Researcher: The target is an NrdH-like glutaredoxin from unclassified Caudoviricetes, possibly just one domain of it.

Target sequence: MGNTTLLSQPGCGSCVFVKRAFSEKNVPLEVVNIRVDAEAFGWMQERELKSTPVLIYEDGTFTQNTEEMYQYAEANKQ

Starting nanobody: QVQLQESGGGLVQAGGSLRLSCAASGYSSVLDLMGWYRQAPGKEREFVAAIDRDGDTDYADSVKGRFTISRDNAKNTVYLQMNSLKPEDTAVYYCAALDFDGGIRLYWGQGTQVTVSS

In silico complex, binder last:
């Protein structure tokens, strides 16, 4: 079973808001710090993504739109 | 129904200080994460600082050591103490709050202008 993954880093305030929303709704989320995870950093470089947060869905698609991240958490709340 | 009202903006010389306030009203009994964003002309809105109801804080790298976010839960008010201001801090500062009553909602204030002259 795969989880959604949030690419994050220290100092990413939008990441703080997104993590809090998922936690409050009890939605599973794997949080990855791109400053120490070379595979995650490389994944972003291959796609020319310059900022966090990035939410990666189980099917491998992704979004950088935090409103979509909130909508996902709400739709999947437990 | 959450309403956020910022105050404390203005014109200040570089190196100076300002304190922003954001008073919340119309909320349920729980406002959790509150914070500040800013937007300079022609730029995207960017994160500045956040504080949760337990007092845990987070800051953008560009403001660490200069800005301090704090919170008075009795007044449902969040503050941003801005010290050592630089011209690049010039922006409209927006208060933001996450509310979980009835769904996840991110509320924004109307903004307060901060202008730092050189």
């Amino acid at each position: 079973m795969g989880n959604t993954t949030l690419l994050s880093q220290p100092g990413c305030g939008s990441c703080v808001f997104v993590k809090r929303a998922f936690s409050e709704k009890n939605v599973p989320l794997e949080v990855v710090n791109i400053r120490v995870d070379a595979e995650a950093f490389g994944w972003m470089q291959e796609r020319e993504l310059k900022s966090t947060p990035v939410l990666i869905y189980e099917d491998g698609t992704f979004t950088q739109n935090t409103e979509e991240m909130y909508q996902y958490a709400e739709a999947n709340k437990q | 129904q959450v309403q956020l009202q910022e105050s404390g903006g203005g014109l200040v010389q570089a190196g100076g200080s300002l304190r922003l306030s954001c008073a919340a009203s119309g909320y349920s009994s729980v406002l959790d994460l509150m914070g500040w964003y800013r937007q300079a002309p022609g730029k995207e809105r960017e994160f500045v600082a956040a504080i949760d109801r337990d007092g845990d804080t987070d800051y953008a790298d560009s403001v660490k050591g200069r800005f301090t976010i704090s919170r008075d839960n009795a007044k449902n008010t969040v503050y941003l103490q801005m010290n050592s201001l630089k011209p690049e801090d010039t922006a409209v500062y927006y208060c933001a709050a996450l509310d979980f009553d009835g769904g996840i909602r991110l509320y924004w204030g109307q903004g307060t202008q901060v202008t730092v002259s050189s």

Modeller: Every structure here is computed, and each verdict on binding comes from a prediction of the interface, not from a measurement.

Researcher: Numbering straight along each chain, what does G35F+Y59V+F100N do to the nanobody?

Modeller: It is predicted to bind worse. The edits put an aromatic ring in CDR1, remove one from CDR2 and make a CDR3 position polar. Neither the start nor this variant docks reliably, so contacts can't explain the decline. The start remains the working design.

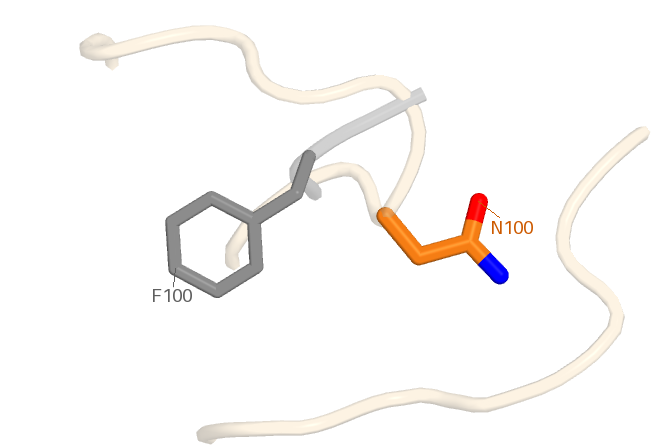
F100N with the old binder laid onto the new pose and no target residue near enough to draw; close-ups show old side chains in gray, new ones in orange and target residues in blue. Here and below, any dashes link polar atoms that lie close in one sampled model; the text follows the consensus of the predictions, so the two can differ.

Researcher: What about D32L+Y59L?

Modeller: Predicted binding is about the same. Leucine replaces an acid in CDR1 and a tyrosine in CDR2, but the binder's placement stays uncertain, and neither edit is kept.

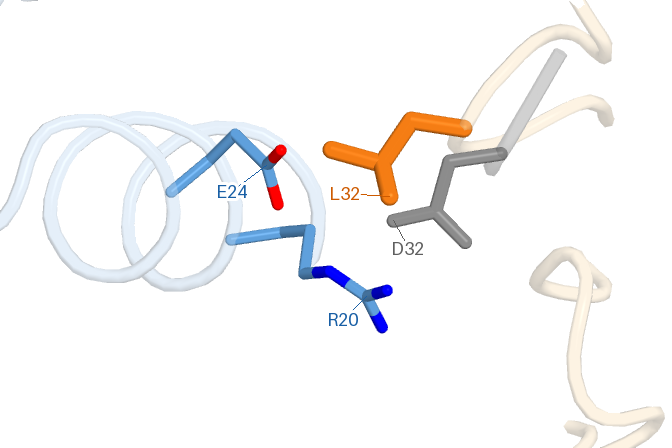
D32L beside target R20 and E24.

Researcher: And D32E+L98Y+F100R?

Modeller: That is expected to hurt. It lengthens the CDR1 acid and swaps two hydrophobic CDR3 residues for a tyrosine and a positive charge. With no dependable docking before or after, the cause is unclear.

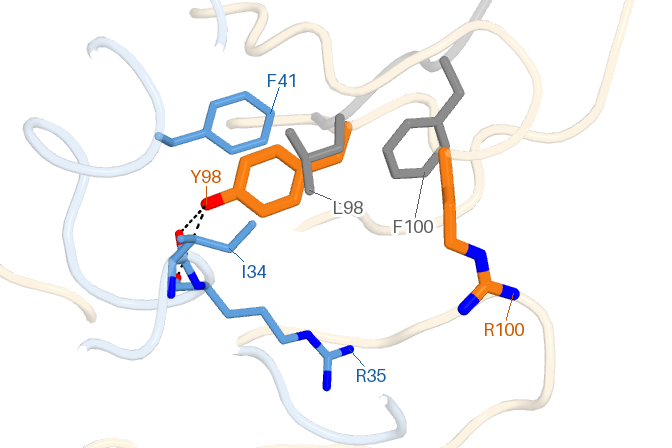
L98Y and F100R near target I34, R35 and F41, with the old binder laid onto the new pose.

Researcher: How does L33M+L106F fare?

Modeller: It is expected to be a stronger binder, and becomes the working design. A credible binding mode now appears. The binder's M33, in CDR1, lies against target V16, F17 and R20, while its F106, in CDR3, meets target F17 and Y70. Flexible methionine and aromatic phenylalanine plausibly suit this largely hydrophobic helical surface, though their contributions can't be separated.

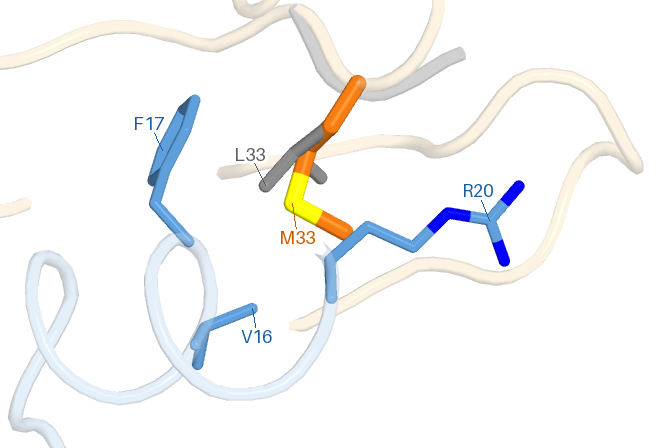
L33M with target V16, F17 and R20.

Researcher: From there, what happens with D54G+G103S+F106L?

Modeller: It is predicted to bind far worse, and the docking becomes unreliable. Binder D54 in CDR2 only grazed target R20, and G103 in CDR3 only grazed target E74. Removing the F106 ring from between target F17 and Y70 is a natural suspect, but removing one glycine and adding another could also reshape the loops.

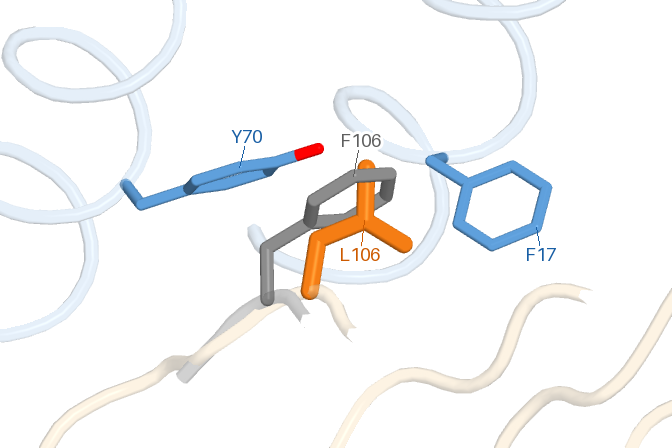
F106L with target F17 and Y70.

Researcher: What of L98K+F100D+G103L, all in CDR3?

Modeller: The set is predicted to be very damaging, leaving no trustworthy placement. Binder L98 was nestled among target F17, R20, A21 and Y70, and F100 rested on target R20, A21 and E24. Lysine would bring charge into a mostly hydrophobic spot, aspartate would sit near the acidic E24, and leucine might crowd the glycine's place. Any of these could contribute.

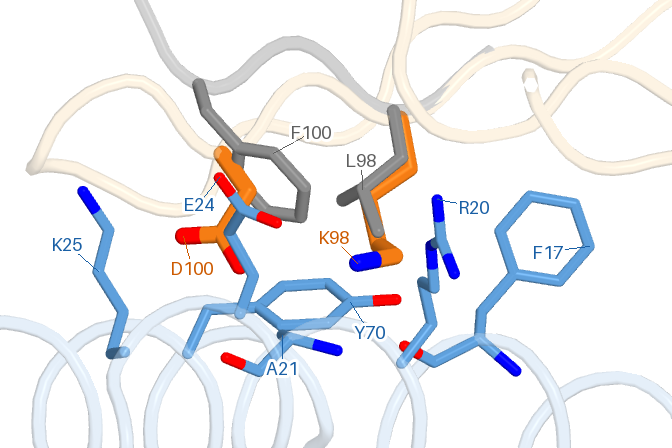
L98K and F100D laid onto the earlier pose, with target F17, R20, A21, E24, K25 and Y70.

Researcher: And F100A alone?

Modeller: It is expected to be a weaker binder. Alanine removes the ring that covered target R20, A21 and E24, and the complex is no longer well defined. In this version of the nanobody, that coverage seems to help hold the binder in place.

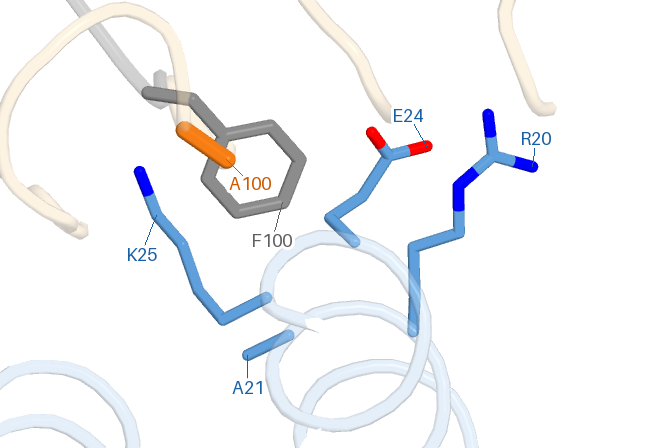
F100A with target R20, A21, E24 and K25.

Researcher: What does D32S+M33R do in CDR1?

Modeller: It is expected to hurt badly. Binder D32 formed a salt bridge with target R20, though it also lay near the like-charged E24. Serine gives up that bridge, while arginine replaces the methionine against target V16 and F17 with a positive charge next to R20. The docking turns uncertain, perhaps for both reasons.

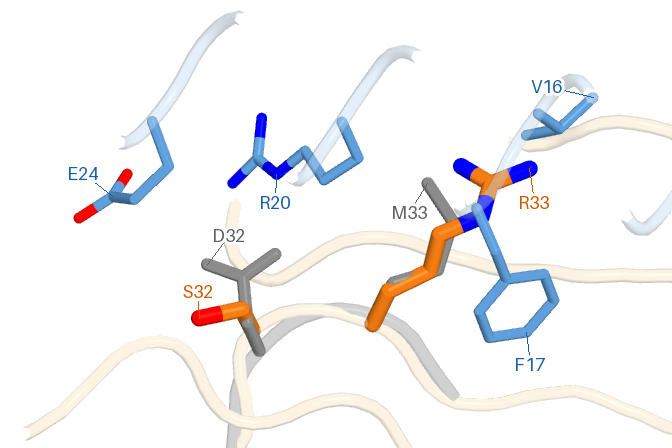
M33R and D32S laid onto the earlier pose, with target V16, F17, R20 and E24.

Researcher: How about D32N+D58K?

Modeller: This variant is predicted to bind much worse, with no settled binding mode. Asparagine keeps the shape of binder D32 but can't form its salt bridge to target R20. Lysine reverses the charge of CDR2's D58, which just brushed target V16. A more positive binder face may suit R20 poorly.

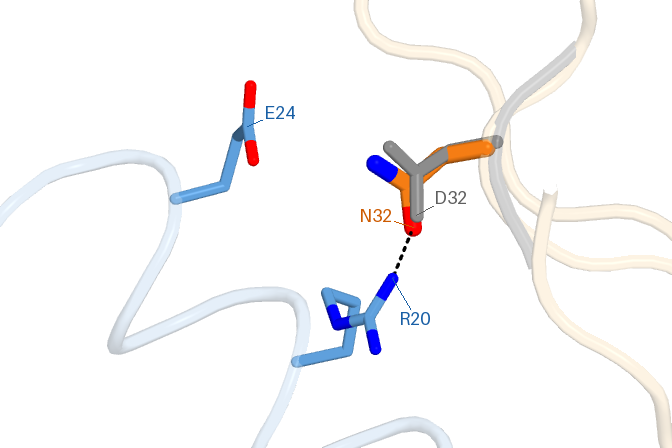
D32N with target R20 and E24.

Researcher: And D58V+L98A+F100Y?

Modeller: A much weaker binder is expected, again without a reliable placement. Alanine can't fill the space binder L98 occupied between target F17, R20, A21 and Y70, which may be the main cost. However, the hydroxyl added at 100 near target E24 and the acid lost at 58 come along with it.

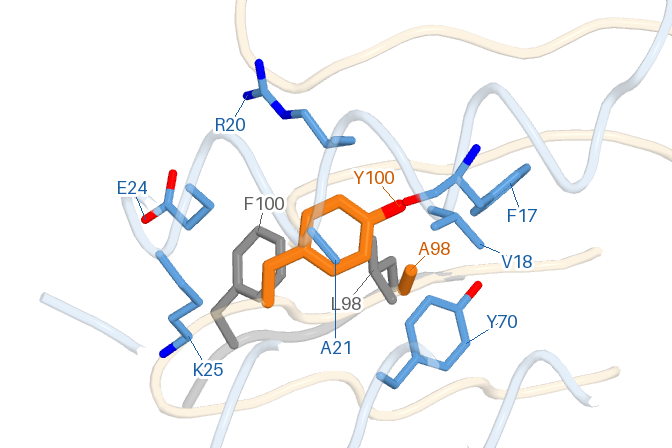
F100Y and L98A laid onto the earlier pose, with target residues including F17, R20, A21, E24 and Y70.

Researcher: What does D52P do in CDR2?

Modeller: It is predicted to be advantageous, and joins the working design. Binder D52 lay against target R20 in a salt bridge, whereas proline makes only glancing contact there. Meanwhile binder D58 settles more fully onto target V16. Proline may steady the loop in a useful shape, although the contacts alone don't show why that outweighs a salt bridge.

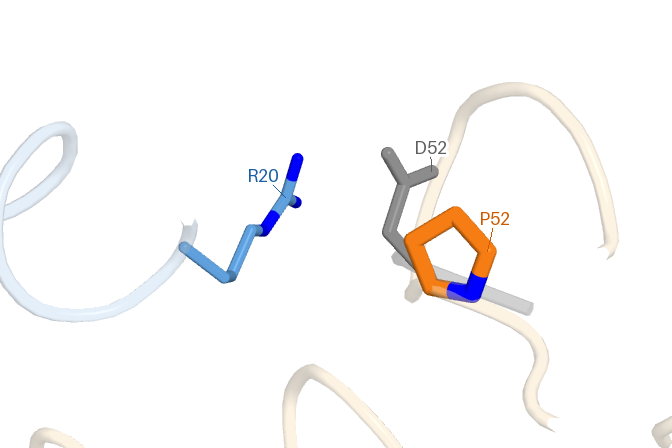
D52P with target R20.

Researcher: With that proline in place, what about A96D?

Modeller: It is predicted to be severely damaging. Binder A96, at the base of CDR3, lightly touched target F17. Aspartate puts a larger, charged group by that hydrophobic ring, where it is probably hard to hydrate, and the docking loses its definition.

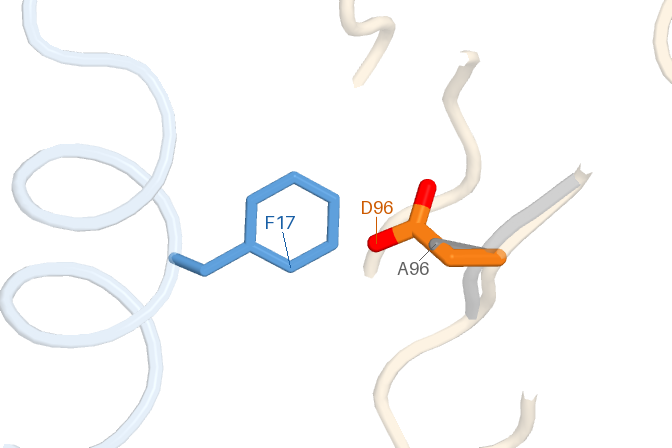
A96D laid onto the earlier pose, with target F17.

Researcher: And D32S by itself?

Modeller: It is predicted to bind worse. The binder's salt bridge with target R20 becomes a hydrogen bond. Serine does remove the like charge near target E24, but here that relief apparently doesn't repay the lost attraction.

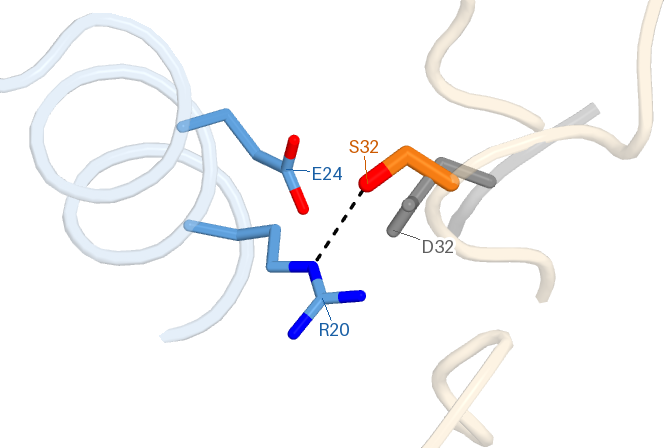
D32S with target R20 and E24.

Researcher: What comes of M33L+A50V?

Modeller: The pair is expected to hurt. Leucine at 33 reaches the same target V16, F17 and R20 as methionine, and valine at CDR2 position 50 adds target V16 to the alanine's contact with F17. Yet the binder's framework Y37 loses both its hydrogen bond to the target S14 backbone and its contact with F17, and binder D58 comes off V16. The branched side chains may nudge their neighbours away from the target.

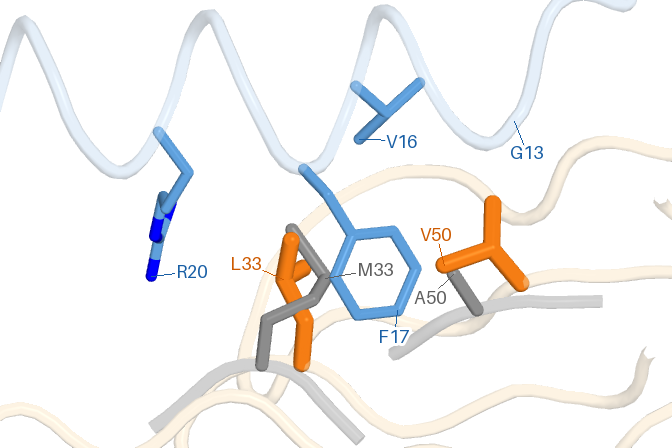
M33L and A50V with target G13, V16, F17 and R20.

Researcher: How does D32S+F100A+D101E come out?

Modeller: It is expected to help, and all three edits enter the working design. Binder S32 trades the aspartate's salt bridge for hydrogen bonds to target R20, through both backbone and side chain, and to E24, which it also lies against. A100 gives up target R20 and A21, but keeps E24 and hydrogen bonds through its backbone to K25. Binder R53 gains a salt bridge with E24, while Y37 loses a hydrogen bond to target S14. Position 101 has no lasting contact as either acid.

D32S and F100A were each predicted to hurt alone, the latter before P52 arrived. Perhaps removing the nearby acid and the bulky ring together opens E24 to polar partners, but an indirect effect of D101E can't be excluded.

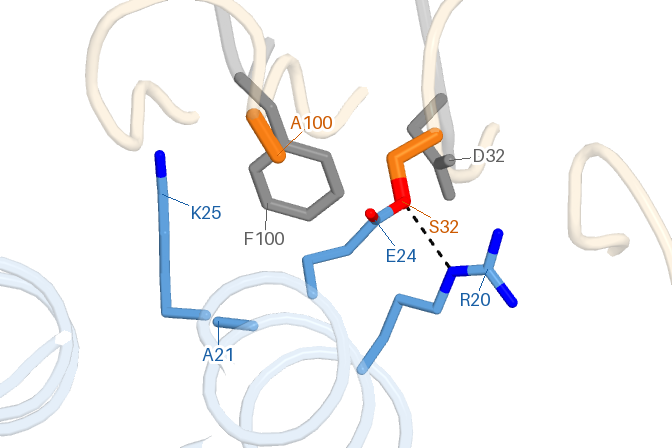
F100A and D32S with target R20, A21, E24 and K25.

Researcher: On that background, what about A97R+I104L in CDR3?

Modeller: It is expected to be a far weaker binder, and can't be placed with confidence. Binder A97 just skimmed target F17, where a long, charged arginine may not fit. I104 spanned target A21, K25, Y70, A73 and E74, and leucine's different branching could spoil that fit too.

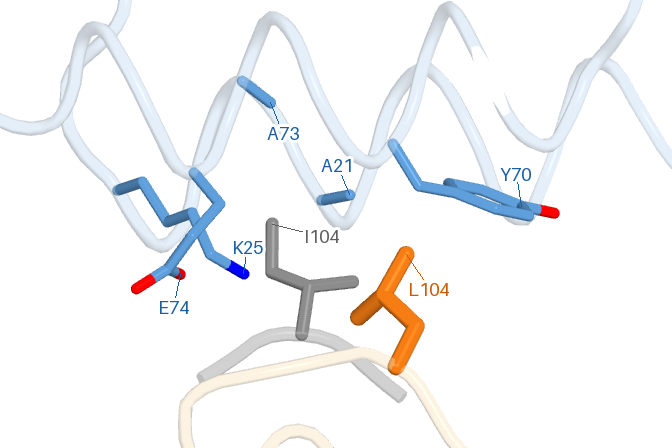
I104L with target A21, K25, Y70, A73 and E74.

Researcher: And S32A+G103V+I104F?

Modeller: It is predicted to bind far worse, although it still docks. Binder A32 stays against target E24 but loses the hydrogen bonds to it and to R20. F104 touches the same target residues as isoleucine, and V103 grazes E74 but no longer K25. Binder L98 slips off R20. P52 moves onto R20 and the G102 backbone bonds to K25, but these gains seem not to compensate. The lost serine bonds and a bulkier CDR3 are both plausible causes.

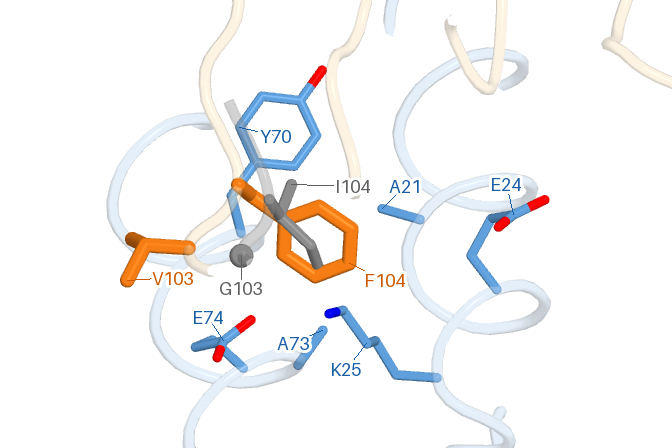
I104F and G103V with target A21, E24, K25, Y70, A73 and E74.

Researcher: What about S32A+P52D+A97L?

Modeller: That is expected to hurt greatly, and the binding mode becomes uncertain. It removes the hydroxyl that linked binder position 32 to target R20 and E24, undoes the proline near R20, and adds bulk at 97 beside target F17. The blame can't be assigned to any one edit.

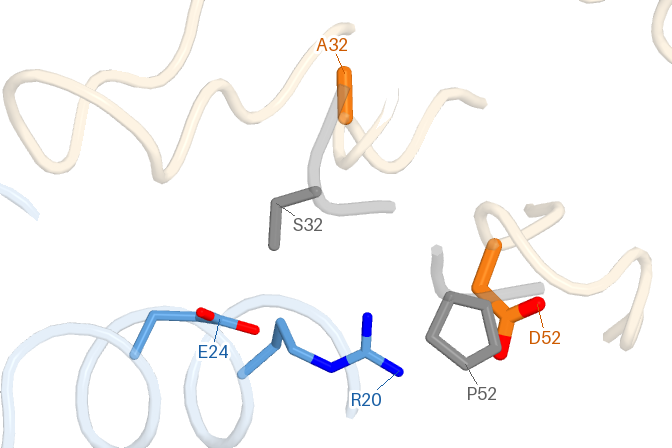
S32A and P52D with target R20 and E24.

Researcher: And R105K?

Modeller: It is predicted to be tolerated, with essentially no change. This CDR3 position has no persistent target contact with either side chain, and the charge is preserved. The working design keeps its arginine.

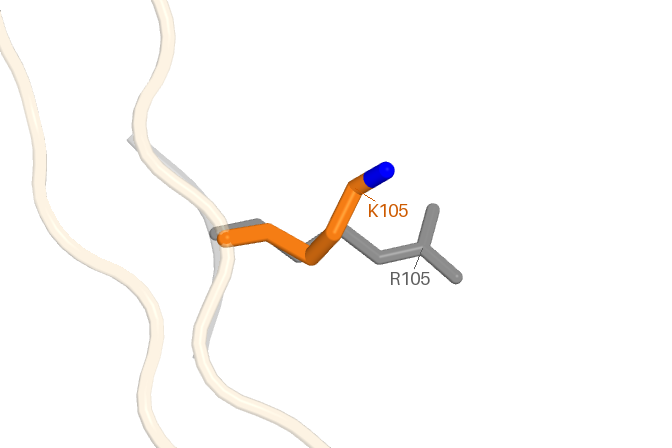
R105K, with no target residue near enough to draw.

Researcher: Which design is best overall?

Modeller: The one carrying D32S+L33M+D52P+F100A+D101E+L106F. It is predicted to bind far better than the start, though its modelled interface is only moderately confident.

Its sequence is: QVQLQESGGGLVQAGGSLRLSCAASGYSSVLSMMGWYRQAPGKEREFVAAIPRDGDTDYADSVKGRFTISRDNAKNTVYLQMNSLKPEDTAVYYCAALDAEGGIRFYWGQGTQVTVSS

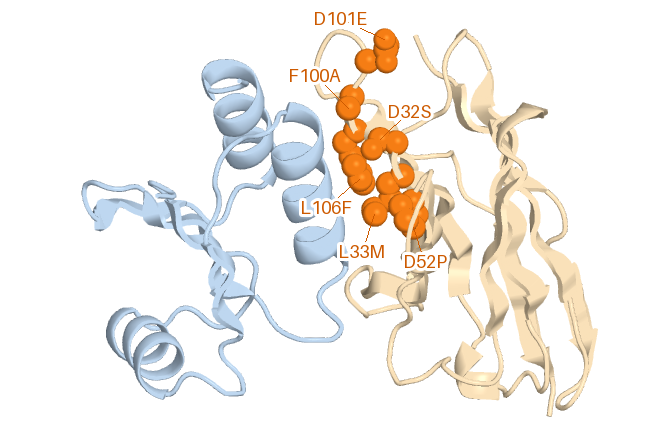
The whole final complex, with the target pale blue, the binder pale orange and side chains that differ from the start as orange spheres.

Researcher: So what does this target want from a binder?

Modeller: The predictions favor hydrophobic cover for target V16, F17, A21 and Y70. The binder supplies it with methionine at 33, leucine at 98 and phenylalanine at 106, while isoleucine at 104 extends toward target K25, A73 and E74. Framework Y37 touches target F17 and bonds to the S14 backbone, and F47 rests on target G13. Small alanines at binder positions 50, 96 and 97 appear to leave room for F17.

Along the charged edge, the predictions favor polar partners: binder S32 bonding to target R20 and E24, D54 pairing with R20, R53 pairing with E24 despite its closeness to R20, and the A100 backbone reaching K25. Proline is preferred to aspartate at 52. Serine at 32 and alanine at 100 are favored only as a set with E101, so edits there should be judged together.

They argue against charge beside target F17, most clearly at binder position 96. With less certainty, since the edits came in groups, they also discourage charge at 33, 97 or 98, shrinking 98 or 106, adding bulk at 50, 97, 103 or 104, and stripping the polar group from 32.